Nanobody design against a spider ADP-dependent glucokinase

The target was ADP-dependent glucokinase from Parasteatoda tepidariorum, possibly a single domain of it.

Target sequence: MDTGEIDAIIKQYVSTTHYYKGVFNPKVILRELQLRKPGSVFVVNTSPLPNNEIQHLHWVAMYVLDENELEFFDSFGKWPEFYGGYVALFADSFRECNWNDHCFQGNESQVCGGYCCYFAIHRCSYGSLQSLIDEMKEKGINDNWMHESLSKEPALRPDSIFRRPLILGQDRTRGA

Starting nanobody, numbered sequentially along the chain: EVQLVESGGGLVQAGGSLRLSCVASGIPLDTRLMAWYRQPPGNERDWVATISRRLSLYADSVKGRFTVSRDNAKNTLYLQMNSLEPEDTATYYCWDANSDIWGQGTLVTVSS

Predicted structure:
């Protein structure tokens, strides 16, 4: 998934700019002041690195709880310093950083953008990172689930400008 | 009131060295995201280096030649510039990401 696809999906479920800030190139996140505002969620790629190398095309998400605390979401369950570069420095500028420490994504899949969409859409509905992660595990969210859900996303269709059913942001089997 | 004051700029020959200082008041530097930028004559401001609590990053053009550091006791951010090239000629600014405050800049001129 590219920047435009991720952004289009999230914007179908979350319309407010005080929460969802967008999808970012890592080179700009250190200077984008809006990203540091409490309650901000955004998606960012782990590459390019400062030397412009593309070591890994991988999407991660961040949620800024306040000026001291960051949450780092990674479908592989890694931490910011594992990726290095701009994402590691951004996370190291907070007193505390917590991450999901659970691998949802298999090595052979290309659905990391989908997991980031899910996190960005749903994080504000949970009191903690752990409660969201626990529900994702209980729902059996995995690569097959994510691939199937993405195949139905209205924003990924060629004519996606019309009203569509909500897929990633809606769990019709839950009710509460 | 938050203020950042740069110093240490000047004229230097190619291959030479300078150390820039940025003294902060009104904020402690120990946990903040701080950066050096530079503005070459007639050009836009370019990123040089960024420092967090334990990590630093450098623009590719300065990596291996420049070092960013801080002295928390003096509330001062440093930029050590070695092996200077004429292309390093610019006004150098320090910046605090948390407050979006810039210093006034210090001019570095590297002659060939």
């Amino acid at each position: 998934m590219d920047t435009g696809e991720i952004d289009a999906i999230i914007k179908q479920y979350v319309s407010t700019t005080h929460y969802y800030k967008g999808v970012f190139n890592p080179k700009v996140i250190l200077r984008e002041l809006q990203l540091r505002k409490p309650g901000s969620v955004f998606v960012v790629n782990t590459s390019p690195l400062p030397n412009n190398e593309i070591q890994h095309l991988h999407w991660v998400a961040m949620y800024v709880l306040d000026e001291n605390e960051l949450e780092f979401f990674d479908s592989f369950g890694k931490w910011p310093e594992f990726y290095g570069g701009y994402v590691a420095l951004f996370a190291d500028s907070f007193r505390e950083c917590n991450w999901n420490d659970h691998c949802f994504q298999g090595n052979e899949s290309q659905v990391c953008g989908g997991y980031c969409c899910y996190f960005a859409i749903h994080r504000c509905s949970y009191g903690s990172l752990q409660s969201l992660i626990d529900e994702m595990k209980e729902k059996g969210i995995n690569d097959n689930w994510m691939h199937e859900s993405l195949s139905k996303e209205p924003a990924l269709r060629p004519d996606s400008i019309f009203r569509r059913p909500l897929i990633l942001g809606q769990d019709r089997t839950r009710g509460a | 009131e938050v203020q950042l004051v740069e110093s240490g700029g000047g004229l230097v020959q190619a291959g030479g060295s300078l150390r820039l200082s940025c003294v902060a008041s009104g904020i402690p530097l120990d946990t903040r995201l701080m950066a050096w930028y530079r503005q070459p004559p007639g050009n836009e401001r370019d990123w040089v280096a960024t420092i967090s609590r334990r990590l630093s990053l450098y623009a590719d053009s300065v990596k291996g030649r420049f070092t960013v550091s801080r002295d928390n006791a003096k509330n001062t951010l440093y930029l050590q510039m070695n092996s200077l090239e004429p292309e390093d000629t610019a006004t150098y600014y320090c910046w605090d990401a948390n407050s979006d405050i810039w210093g006034q800049g210090t001019l570095v001129t590297v002659s060939s």

All structures and binding effects here came from computation, not measurement.

The first step was Thr31Gln/Ser56Met, which in silico lowered affinity sharply. The binder's Thr31, in CDR1, had only grazed target Ser93 and Arg95, and Ser56, in CDR2, had grazed target Leu89. No reliable pose emerged for the variant, and such faint contacts did not explain why. The starting design remained the template.

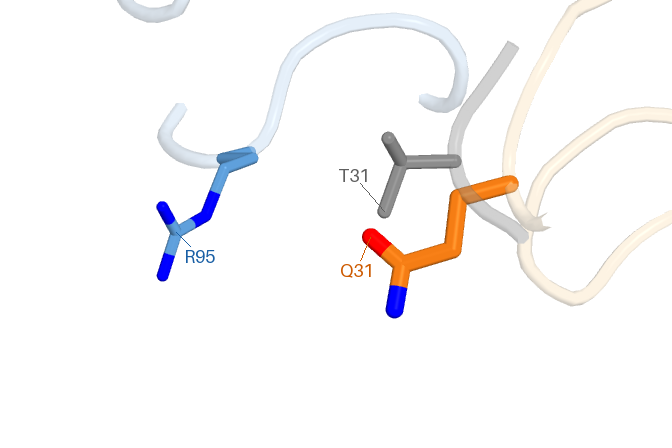
Thr31Gln near target Arg95, with the old side chain gray, the new one orange and target residues blue. The close-ups each come from a single predicted structure, whose polar contacts are dashed; the text follows the consensus of the predictions, so the two can differ.

With Arg54Lys/Leu55Phe, both in CDR2, predicted binding worsened. Arg54 had formed salt bridges with target Glu81 and Asp92, whereas lysine kept only the one to Glu81, perhaps because its compact amine spans less than a guanidinium group. Phe55 packed against the same target residues as leucine (Glu81, Ala88, Leu89 and Asp92) but lost the backbone hydrogen bond to Asp92. Neither change was kept.

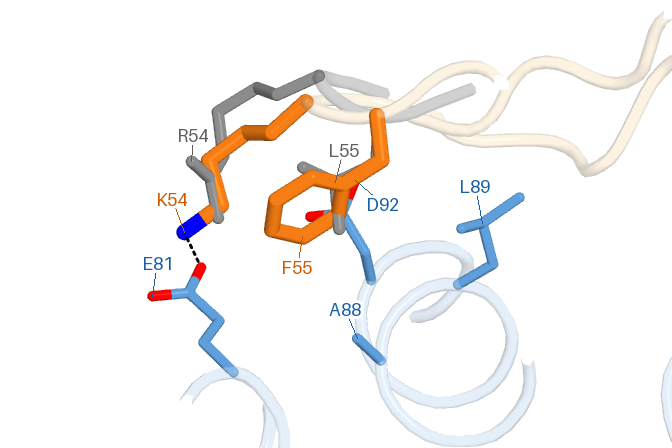
Arg54Lys/Leu55Phe with target Glu81, Ala88, Leu89 and Asp92.

Arg53His/Leu57Trp, also in CDR2, likely made a far poorer binder than the template and was dropped. Arg53 had held target Asp92 through a salt bridge and hydrogen bonds, while Leu57 had nestled against target Pro50, Gly85, Tyr86 and Leu89. The variant could not be placed with confidence. Histidine is shorter and mostly neutral, and tryptophan may have been too bulky for its site.

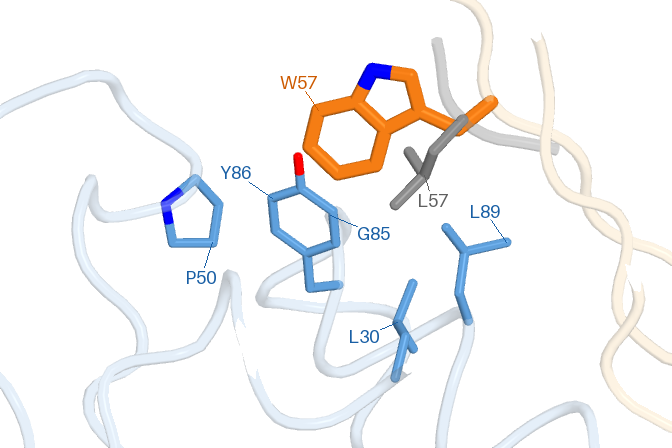
Leu57Trp among target Leu30, Pro50, Gly85, Tyr86 and Leu89.

Scored against the target, Ser56Pro/Tyr58Arg showed a large predicted loss in affinity and was discarded. These CDR2 positions had merely brushed target Leu89 and Pro50, respectively, yet no dependable complex was found. Proline restricts the backbone, so it may have distorted the loop carrying the neighboring contacts.

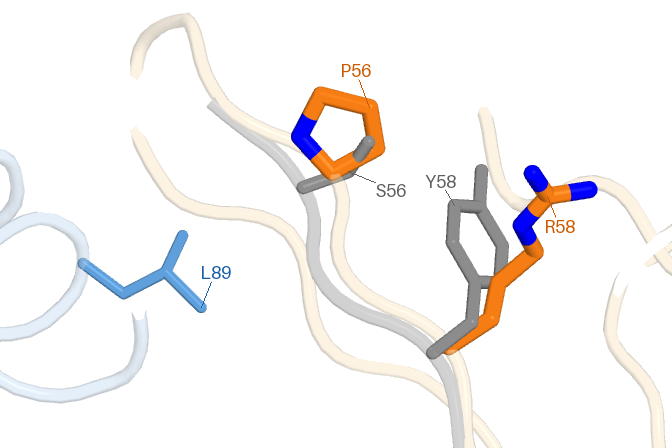
Ser56Pro/Tyr58Arg near target Leu89.

Thr31Val/Leu55His was predicted to be affinity-reducing. Val31 gained packing on target Phe94 and Arg95. His55 hydrogen-bonded to target Asp92 but gave up leucine's contacts with Glu81 and Ala88, and binder Leu33 and Thr50 lost touch with target Leu89. The lost packing probably outweighed the gains, and the template stood.

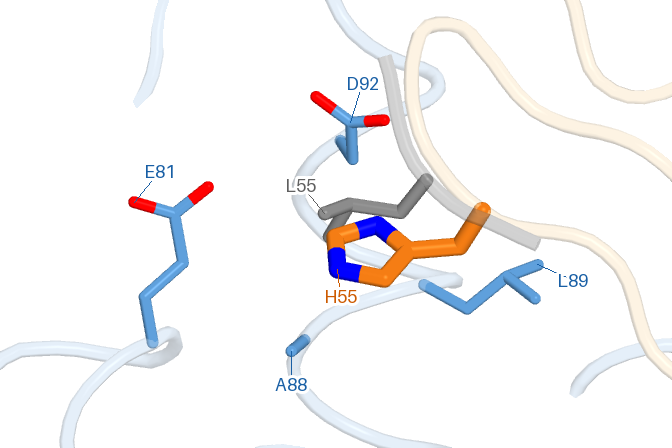
Leu55His with target Glu81, Ala88, Leu89 and Asp92.

In silico, Arg54Lys/Leu55Arg cut affinity steeply and was set aside. Without a credible pose, the new contacts could not be read. Extra positive charge might seem suited to target Glu81 and Asp92, but the pair removed both the bridging arginine and the leucine's hydrophobic side chain.

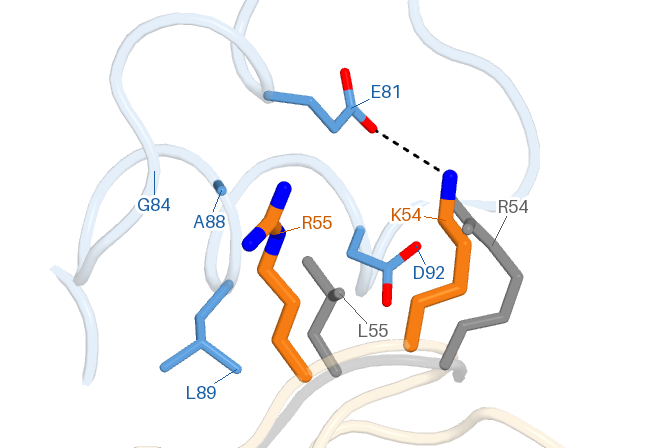
Arg54Lys/Leu55Arg near target Glu81, Ala88, Leu89 and Asp92.

Modelled binding with Ser52Glu/Leu55Phe worsened greatly, so the template was unchanged. Ser52, in CDR2, had lain against target Asp92 and Ser93, hydrogen-bonding to the aspartate. Glutamate would bring bulk and a like charge there. Phe55 had allowed a pose earlier, so the absence of one here cast suspicion on Glu52, although the partner changes differed.

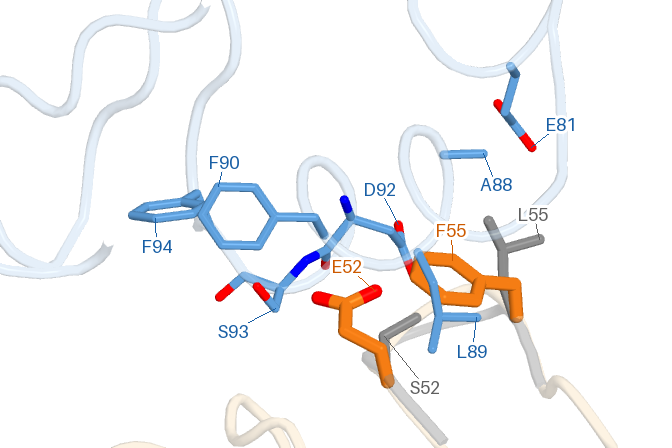
Ser52Glu/Leu55Phe laid onto the template's pose, near target Glu81, Leu89, Asp92 and Ser93.

Leu33Ser/Ser52Arg likely bound far more weakly than the template and was not retained. The binder's Leu33, in CDR1, had covered target Leu30, Leu89 and Ser93, a largely hydrophobic patch that serine would fill poorly. Arginine at 52 offered a charge complementary to target Asp92 but probably lacked room. No convincing pose was available to check either idea.

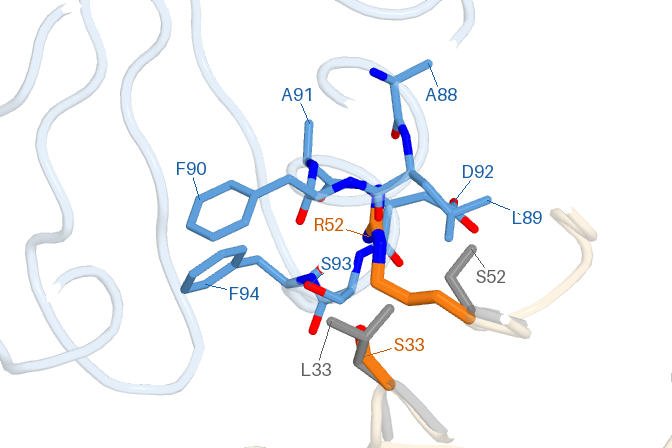
Leu33Ser/Ser52Arg laid onto the template's pose, near target Leu89, Asp92 and Ser93.

Variant Leu55Ala/Ala97Ile registered a large computed loss in affinity and went no further. Its placement was uncertain, but alanine would remove most of Leu55's packing surface. Ala97, in CDR3, had lightly touched target Leu30 and Leu33, where a branched isoleucine might have crowded the interface.

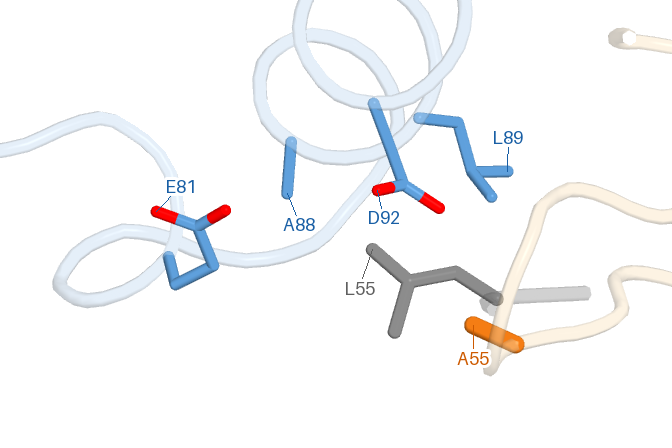
Leu55Ala with target Glu81, Ala88, Leu89 and Asp92.

Ser52Ala/Arg53Lys was predicted to be affinity-enhancing. Ala52 gave up serine's hydrogen bond to target Asp92 but added Leu89 to its packing on Asp92 and Ser93. Lys53 lacked arginine's salt bridge, yet held Asp92 through its backbone and hydrogen-bonded to the backbone of target Phe94 and Arg95. A snug methyl group and an amine suited to backbone carbonyls may both have helped, though their effects could not be separated. This variant became the template.

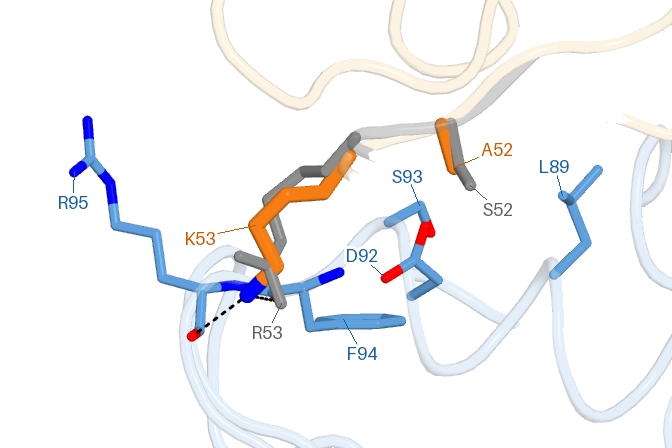
Ser52Ala/Arg53Lys with target Leu89, Asp92, Ser93, Phe94 and Arg95.

In silico, the CDR1 pair Pro28Thr/Thr31Gln raised affinity further, and both changes joined the template. Position 28 had no stable target contact before or after, Gln31 only skimmed target Ser93 and Arg95, and binder Arg54 lost its packing on Asp92. The contacts therefore did not explain the gain. Thr31Gln had also appeared in the unfavorable first step, a reminder that a pair's outcome cannot be assigned to each member.

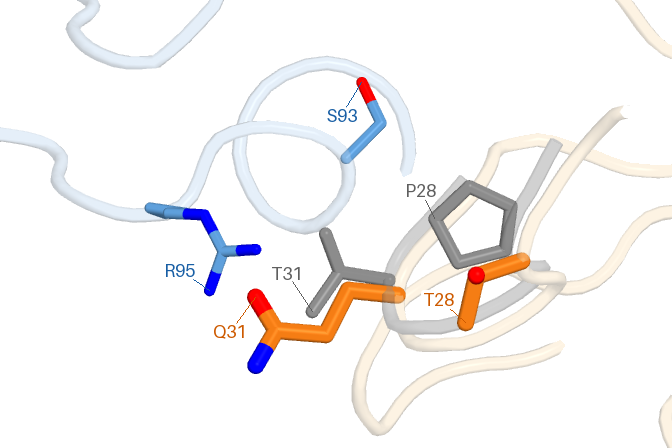
Pro28Thr/Thr31Gln near target Ser93 and Arg95.

Predicted binding with Leu33Ile/Ala52Pro deteriorated severely, and the pair was dropped. Binder Leu33 had rested on target Leu30 and Ser93, with Ala52 against Leu89, Asp92 and Ser93. No trustworthy pose remained. Isoleucine branches closer to the backbone and proline constrains it, so either could have spoiled a close fit.

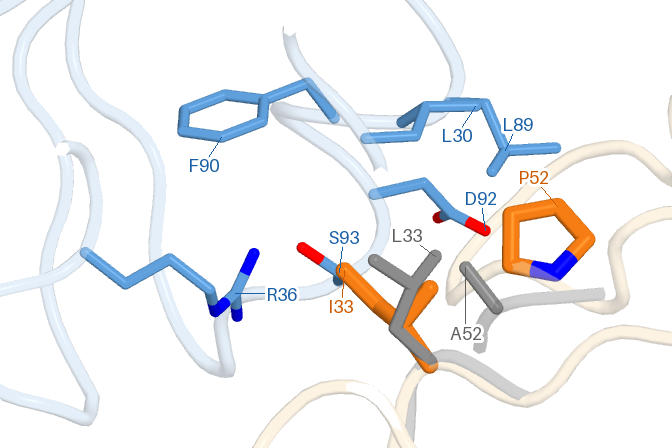
Leu33Ile/Ala52Pro laid onto the template's pose, near target Leu30, Leu89, Asp92 and Ser93.

Lys53Asn/Leu57Phe likely gave a much poorer binder than the template, which stayed in place. The complex could not be modelled confidently. Asparagine may have been too short to reach target Phe94 and Arg95, while phenylalanine, like tryptophan earlier, put a rigid ring where leucine had fitted against target Pro50, Gly85 and Tyr86.

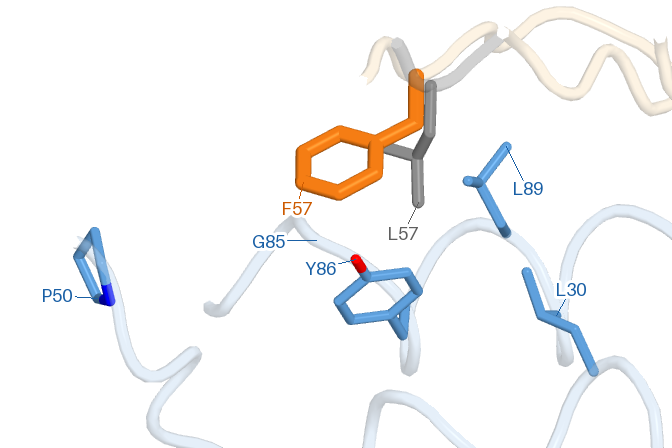
Lys53Asn/Leu57Phe was modelled, and Leu57Phe is shown among target Leu30, Pro50, Gly85, Tyr86 and Leu89.

Variant Lys53Ile/Tyr58Phe showed a predicted loss in affinity and was not adopted. Ile53 kept the backbone bonds to target Asp92 and packed on Arg95, but could not make lysine's hydrogen bonds to the Phe94 and Arg95 backbone. Phe58, like tyrosine, just grazed target Pro50. The missing amine was the likelier cause, despite a new hydrogen bond from binder Gln31 to target Arg95.

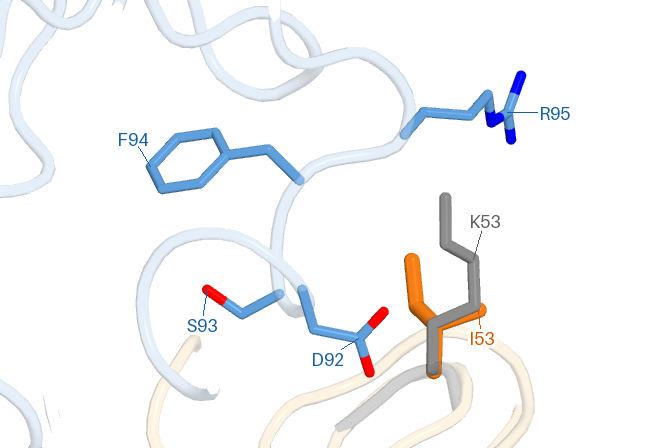
Lys53Ile with target Asp92, Ser93, Phe94 and Arg95.

Gln31Trp/Leu55Arg was computed to be affinity-reducing. Trp31 packed on target Ser93 and Phe94, and Arg55 added a salt bridge to Glu81 and contact with Leu89. However, binder Trp47 and Leu57 came away from target Pro50, and Lys53 lost its bond to Phe94. The larger side chains may have gained locally while unseating their neighbors, and neither was kept.

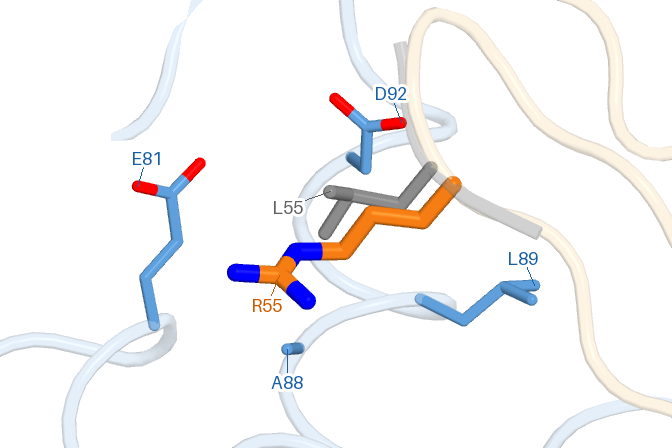
Leu55Arg with target Glu81, Ala88, Leu89 and Asp92.

In silico, Thr50Leu/Leu55Arg lowered affinity greatly and was rejected. Leu50, in CDR2, touched target Leu30 and Leu89 as threonine had, and Arg55 formed no salt bridge this time. Salt bridges appeared elsewhere, to target Lys27, Arg31 and Arg95, but binder Leu33 left target Ser93, Lys53 lost Phe94, and Leu57 left Tyr86. Added charge pairs apparently did not compensate for the disturbed fit.

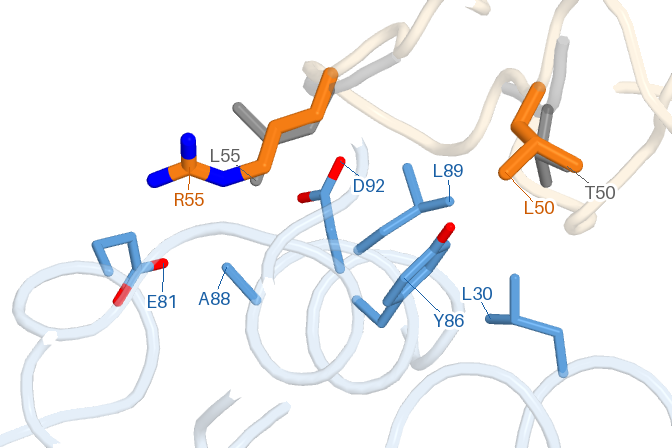
Thr50Leu/Leu55Arg with target Leu30, Glu81, Tyr86, Ala88, Leu89 and Asp92.

The best design overall carried Pro28Thr/Thr31Gln/Ser52Ala/Arg53Lys. It was predicted to bind far better than the start, with moderate confidence in its interface.

Final sequence: EVQLVESGGGLVQAGGSLRLSCVASGITLDQRLMAWYRQPPGNERDWVATIAKRLSLYADSVKGRFTVSRDNAKNTLYLQMNSLEPEDTATYYCWDANSDIWGQGTLVTVSS

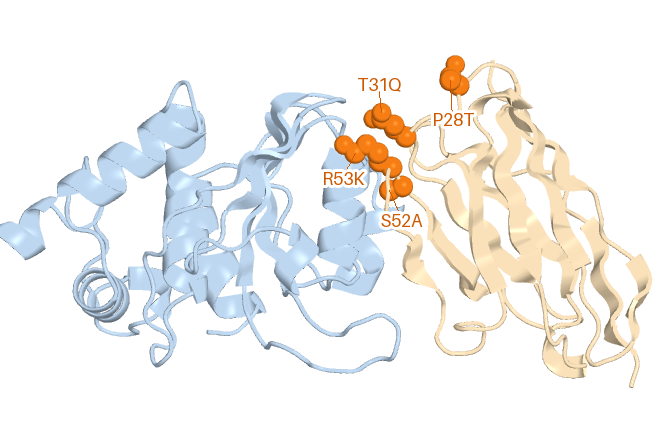
The final complex, with the target pale blue, the binder pale orange and side chains that differ from the start as orange spheres.

The predictions favor a binder whose CDR2 grips the target helix around Leu89 and Asp92, with the backbone of positions 53 to 55 hydrogen-bonding to Asp92. They favor a small residue at 52, best seen with alanine, alongside Lys53 reaching the target's Phe94 and Arg95 backbone and Arg54 bridging Glu81 and Asp92. Leucine is preferred at 55, against target Ala88, and at 57, against Pro50, Gly85 and Tyr86. Binder Leu33 and Thr50 cover target Leu30, while Trp95 and Asp100 in CDR3 contact target Leu33, and framework Trp47 and Asp60 meet target Pro50 and Asn51. Thr28 with Gln31 is favored for reasons that remain unclear.

Because every step paired changes, the cautions are inferences too. The predictions argue against large or charged residues at 52, proline at 52 or 56, aromatic rings at 57, replacing Leu33 or Leu55, and gaining salt bridges at the expense of close packing.